User: The target is a helix-turn-helix protein from Hyphomicrobiales, possibly a single domain of it, and the binder is a nanobody.

Target: MTGRDFSLLAAQIRAARGLLGWSQDYLAKGCKMHRSTLADLEGGKREPHEATLSVLMNELAAAGIQFTETGVQFRKWPPKTYVPSGVKSKK

Starting binder: EVQLVESGGGLVQPGGSLTLSCAASGFTFSNYAMAWYRQAPGKKRELVAMIMLGGYTVYMDSVKGRFTISRDNAKNSVYLQMNSLRAEDTAVYYCAAIDFAERRESWGQGTLVTVSS

Modelled complex:
Amino acid sequence: MTGRDFSLLAAQIRAARGLLGWSQDYLAKGCKMHRSTLADLEGGKREPHEATLSVLMNELAAAGIQFTETGVQFRKWPPKTYVPSGVKSKK
Amino acid sequence: EVQLVESGGGLVQPGGSLTLSCAASGFTFSNYAMAWYRQAPGKKRELVAMIMLGGYTVYMDSVKGRFTISRDNAKNSVYLQMNSLRAEDTAVYYCAAIDFAERRESWGQGTLVTVSS
């Protein structure tokens, strides 16, 4: 089927990481996904599966990011400190 | 208060088409991802399609290529165009507004779609 342009979504995720000061590795670990999955999404190479998108949105929103129609912003400045789920040490 | 009203459900033959609509009020529509879920009798509710604030869409595998979700932020509305309908698409379809920060979804009352020969 026709591939869909997701360049805006990819840019928004990249920008959200930038606002938070997070590397691709840090966000990917936080979402319990391989860094290459996030890199491919941000680079426009691979559309996200719905589960991948949901996890990313939940973690970024918990960190204080608000998505808008064409961008991203902090919901409230300064944001509360947030450690992504996959970065936390757990057994 | 969040209000979601679905419409457009009905009886349709296999292979047919139907458009569902959802009118939203009581919140800043453009700040929410919107979704359609469905629930068939005796089955668990499942995500059919979701549309992000900027218009990016995701679909469950079984409806890809047949269903199209869209939104009109100016009209506070979300739509589901259903083509090539099959008997297994029979279900009550629910519109939902997704609050990722609060991990909460708001639901409409549902509209019944019956696909029968």

Where is the site?

Reply: It spans target helices, strands and loops, including Phe6, Leu53, Met57 and Glu59. Numbering is sequential along each chain, not by an antibody scheme. None of these binders has been made or tested; structures and binding effects alike are predictions.

User: Do the binder changes p.Met52Asp and p.Val58Ser reduce binding?

Reply: Yes, predicted binding falls. In the starting CDR2 loop, Met52 rests against target Leu53 and Met57, and Val58 against target Glu50. The variant has no reliable pose. A charge beside hydrophobic residues may be costly, but neither change is isolated.

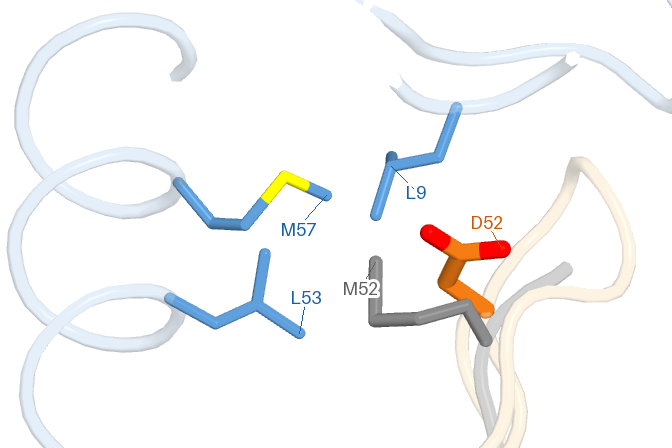
Binder p.Met52Asp near target Leu9, Leu53 and Met57, with the old side chain gray, the new orange and target residues blue. Throughout, dashed lines are the polar contacts of just the one model drawn; the text goes by what most predictions agree on, which may be fewer bonds.

User: Is binding worse or better with p.Met50Phe and p.Phe100Tyr?

Reply: Neither; it is predicted to be about unchanged, so the start remains the current lead. Either residue at CDR2 position 50 meets target Leu53. In CDR3, Tyr100 keeps phenylalanine's contacts with target Met57 and Asn58 and adds Ser54.

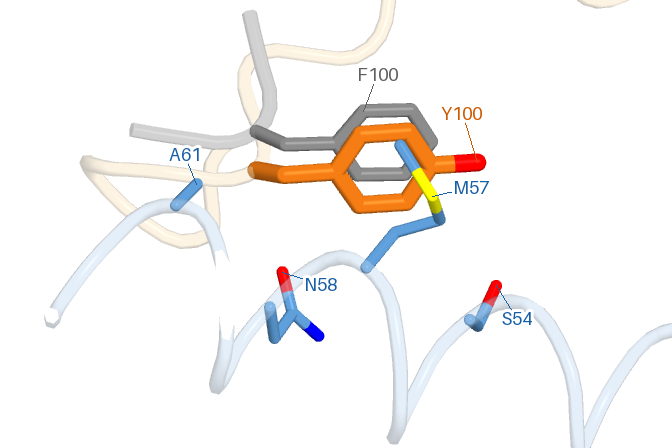
Binder p.Phe100Tyr near target Ser54, Met57 and Asn58.

User: Will the target be bound less tightly after p.Asn31Asp and p.Met50Phe?

Reply: No, about equally tightly in the model. CDR1 residue 31 only grazes target Gln66 either way, and binder residue 50 still meets target Leu53. Neither change is kept.

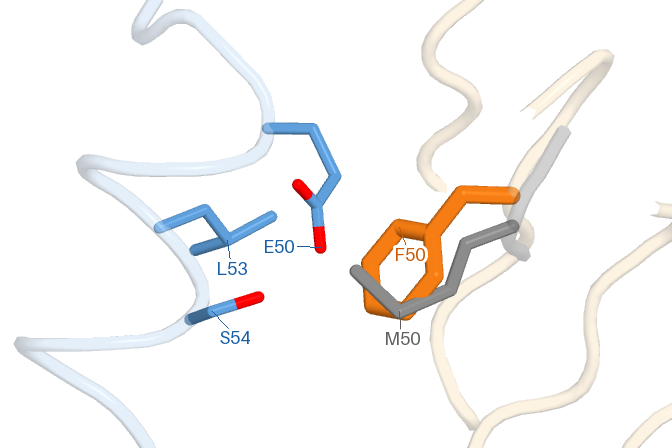
Binder p.Met50Phe near target Glu50, Leu53 and Ser54.

User: Tell me whether p.Met50Ser with p.Phe100Leu binds better or worse than the current lead.

Reply: Worse, by prediction, with no dependable pose. Both side chains shrink, which may leave target Leu53, Met57 and Asn58 less well covered.

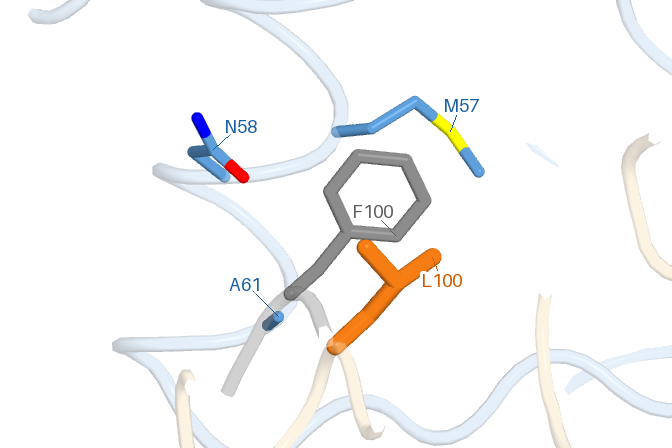
Binder p.Phe100Leu near target Met57, Asn58 and Ala61.

User: Are p.Gly54Asp and p.Val58Tyr tolerated without loss of affinity?

Reply: No, predicted affinity drops. In the current lead's CDR2, Gly54 brushes target Leu8 and Glu69, while Val58 meets target Glu50. The variant's placement is uncertain, but aspartate might repel that Glu69, or tyrosine might be too bulky.

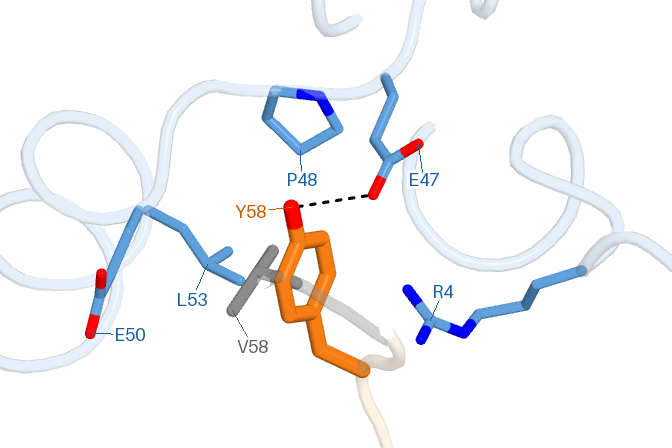
Binder p.Val58Tyr near target Arg4, Glu47 and Glu50.

User: Sort p.Leu53Val with p.Tyr56Arg: stronger binder, weaker binder or no change.

Reply: Weaker binder, as computed. In CDR2, Leu53 only skims target residues 66 to 69, whereas Tyr56 nestles among target Arg4, Phe6, Leu9, Pro48 and Leu53. No trustworthy pose emerges, though arginine plausibly suits that largely hydrophobic patch poorly.

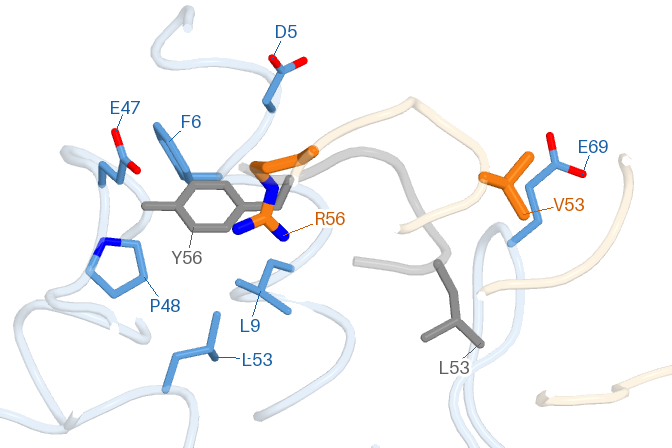
Binder p.Tyr56Arg and p.Leu53Val near target Phe6, Leu9, Leu53 and Glu69.

User: Do p.Asn31Phe and p.Phe100Tyr reduce binding?

Reply: No, they increase predicted binding, and this variant becomes the current lead. Where asparagine hardly reaches target Gln66, binder Phe31 lies against it and makes a backbone hydrogen bond. Binder Tyr100 adds target Ser54. Elsewhere, binder Tyr56 trades target Pro48 for a hydrogen bond to Glu47, and binder Thr57 loses its hydrogen bonds to target Arg4.

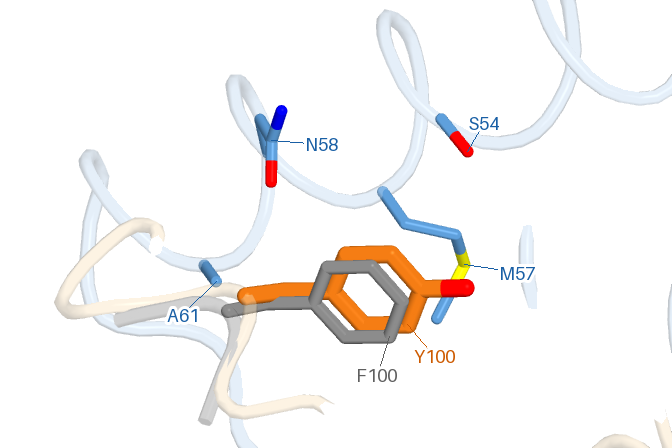
Binder p.Phe100Tyr near target Ser54, Met57 and Asn58.

User: Is binding worse or better with p.Gly54Arg?

Reply: Far worse, the prediction says. Binder Gly54 sits at the edge of target Leu8 and Glu69, and with arginine there the complex cannot be placed reliably. Variants with either charge here fare badly, suggesting a need for glycine's small size or backbone freedom.

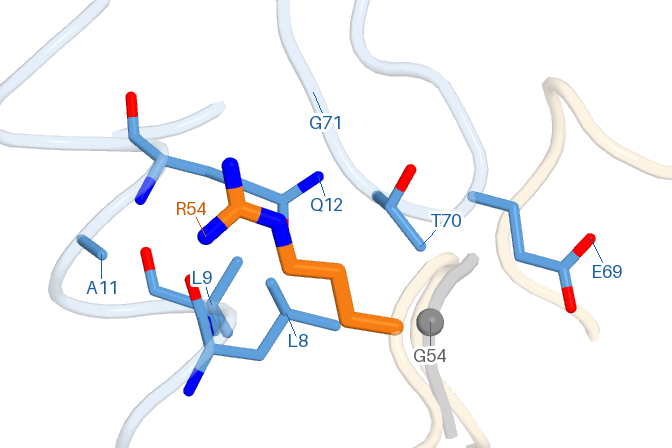
Binder p.Gly54Arg, overlaid on the earlier pose, near target Leu8, Gln12 and Glu69.

User: Will the target be bound less tightly after p.Tyr100Gln and p.Arg103Ile?

Reply: Yes, less tightly, as modelled. In CDR3, Tyr100 covers target Ser54, Met57 and Asn58, while Arg103 touches target Asn58 and forms a salt bridge with Glu59. Neither replacement holds a lasting contact, and the pose shifts. Losing the ring, the charge or both could be responsible.

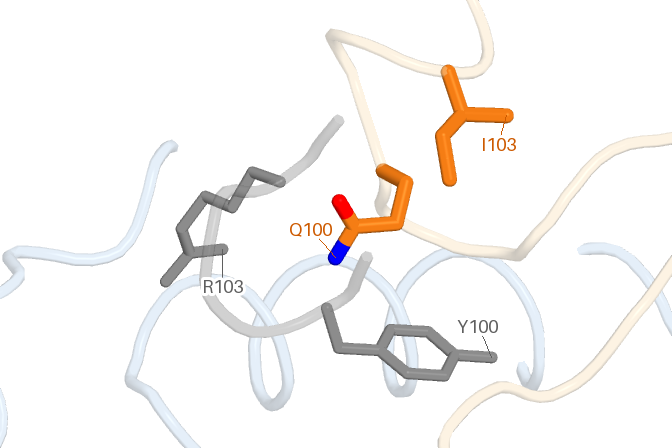
Binder p.Tyr100Gln and p.Arg103Ile, with the old binder overlaid on the new pose.

User: Tell me whether p.Gly54Pro with p.Tyr56Trp binds better or worse than the current lead.

Reply: Far worse in the prediction, with no credible pose. Binder Tyr56 contacts target Phe6, Leu9 and Leu53 and hydrogen-bonds to Glu47. Tryptophan is larger and lacks the hydroxyl, while proline restricts a backbone that glycine leaves flexible. Either could disturb CDR2.

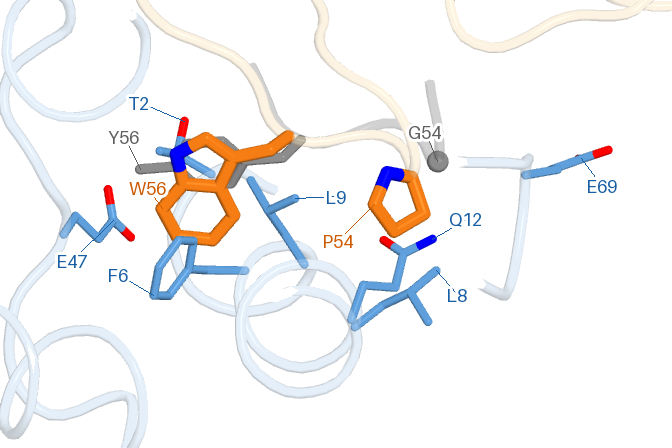
Binder p.Tyr56Trp and p.Gly54Pro, overlaid on the earlier pose, near target Phe6, Leu8, Leu9 and Glu47.

User: Is p.Tyr100Phe tolerated without loss of affinity?

Reply: Yes, computed affinity is about unchanged. The ring still meets target Met57 and Asn58 and loses only Ser54, so the hydroxyl seems dispensable. The current lead keeps Tyr100.

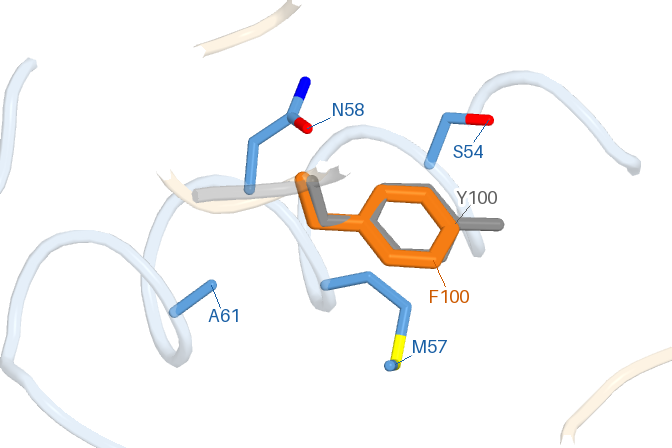
Binder p.Tyr100Phe near target Ser54, Met57 and Asn58.

User: Sort p.Gly55Arg with p.Glu105Thr: stronger binder, weaker binder or no change.

Reply: Stronger binder, by prediction, and both changes carry forward. In CDR2, Arg55 reaches target Asp5, where glycine has no stable contact. CDR3 residue 105 has none before or after. Both changes make the binder more positive, which may suit the site's acidic residues, but their contributions cannot be separated.

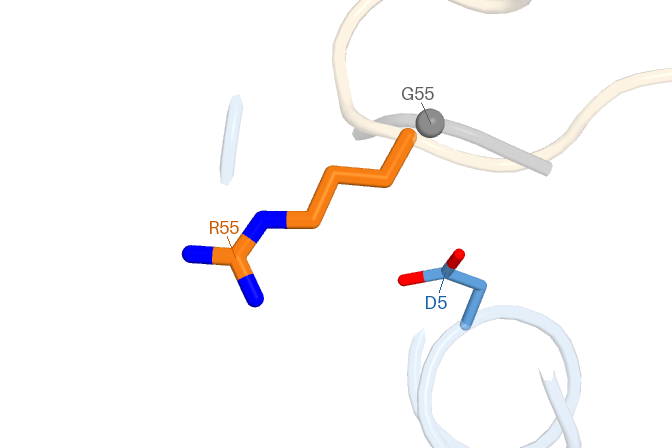
Binder p.Gly55Arg near target Asp5.

User: Do p.Phe31Asn and p.Tyr100Phe reduce binding?

Reply: Yes, they are expected to reduce it. Binder Asn31 gives up the packing and backbone hydrogen bond with target Gln66, although binder Phe100 keeps tyrosine's contacts and Thr57 regains its bonds to target Arg4. Since p.Tyr100Phe alone looks neutral, losing Phe31 is the likely cause.

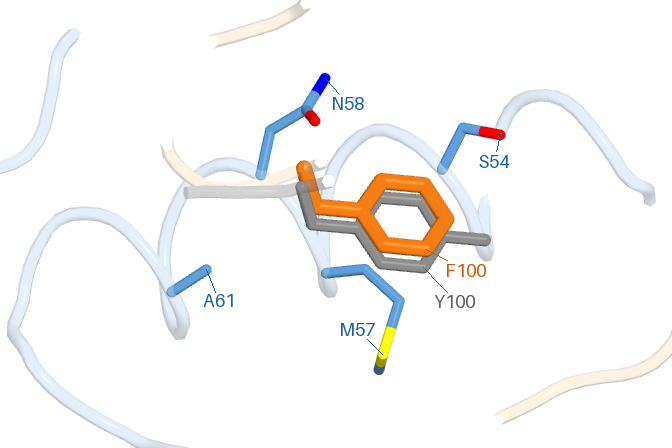
Binder p.Tyr100Phe near target Ser54, Met57 and Asn58.

User: Is binding worse or better with p.Leu53Pro?

Reply: Better, as predicted, making this the current lead. Binder Pro53 keeps leucine's contact with target Phe67 and adds Thr68, which binder Phe31 now also touches. Binder Tyr56 regains target Pro48 and binder Thr57 its backbone bond to target Arg4, while binder Tyr100 leaves target Ser54. Proline may hold CDR2 in a shape that fits.

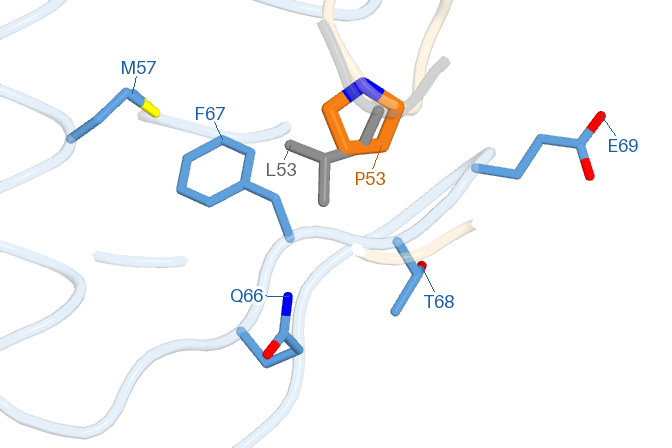
Binder p.Leu53Pro near target Gln66, Phe67 and Thr68.

User: Will the target be bound less tightly after p.Pro53Ile and p.Tyr100Met?

Reply: Yes, far less tightly in the model, and the pose is unresolved. The variant removes both the rigid proline beside target Phe67 and Thr68 and the flat ring over target Met57 and Asn58. Hydrophobic character alone is apparently not enough for at least one of these positions.

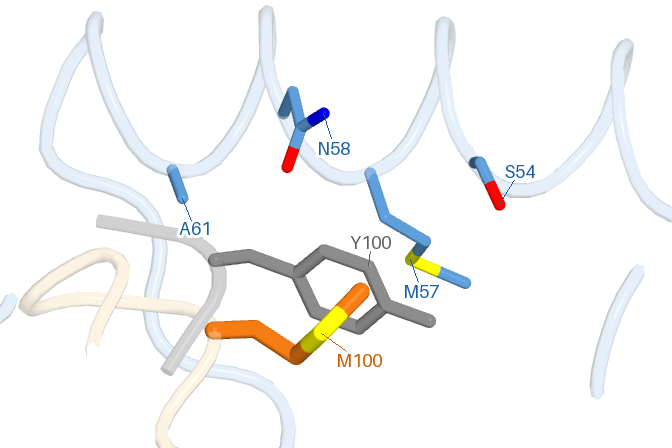
Binder p.Tyr100Met near target Ser54, Met57 and Asn58.

User: Tell me whether p.Phe31Asp leaves binding better or worse than the current lead.

Reply: Worse, as computed. Binder Asp31 keeps the backbone hydrogen bond to target Gln66 but loses the packing against Gln66 and Thr68. That suggests the ring contributes something the bond alone cannot.

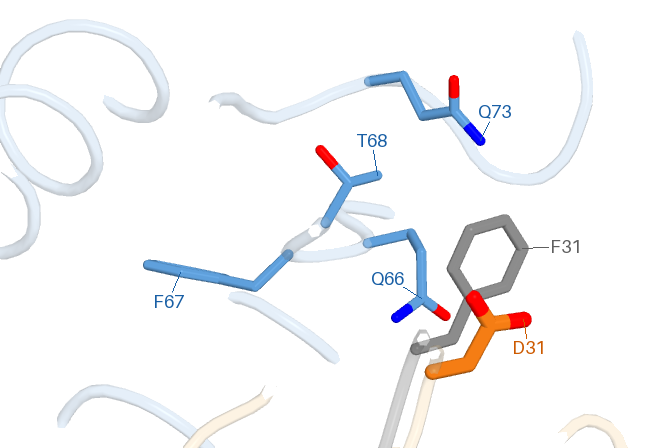
Binder p.Phe31Asp near target Gln66, Thr68 and Gln73.

User: Which design is best overall?

Reply: The one carrying p.Asn31Phe, p.Leu53Pro, p.Gly55Arg, p.Phe100Tyr and p.Glu105Thr, which is predicted to bind far better than the start. In its confidently modelled interface, target Glu69 forms a salt bridge with binder Arg55 and a hydrogen bond with framework Asn73.

Final binder: EVQLVESGGGLVQPGGSLTLSCAASGFTFSFYAMAWYRQAPGKKRELVAMIMPGRYTVYMDSVKGRFTISRDNAKNSVYLQMNSLRAEDTAVYYCAAIDYAERRTSWGQGTLVTVSS

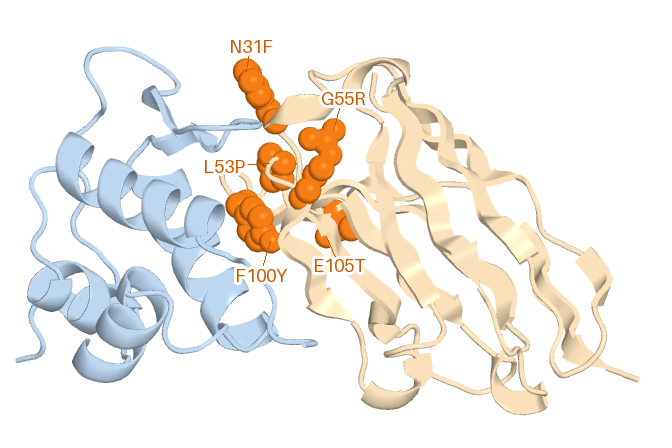
The whole final complex, with the target pale blue, the binder pale orange and side chains that differ from the start as orange spheres.

User: What does this target want from a binder?

Reply: The predictions favor three binder rings: Phe31 against target Gln66 and Thr68, Tyr56 among target Phe6, Leu9, Glu47 and Leu53, and tyrosine or phenylalanine at position 100 over target Met57 and Asn58. In CDR2 they favor hydrophobic Met52, rigid Pro53 and small Gly54. Binder Arg55 and Arg103 pair with target Glu69 and Glu59.

They argue most directly against arginine at binder position 54 and aspartate at 31. Replacing binder Met52, Tyr56, Val58 or Arg103, or removing the ring at 100, also looks unfavorable, though that evidence comes only from paired changes.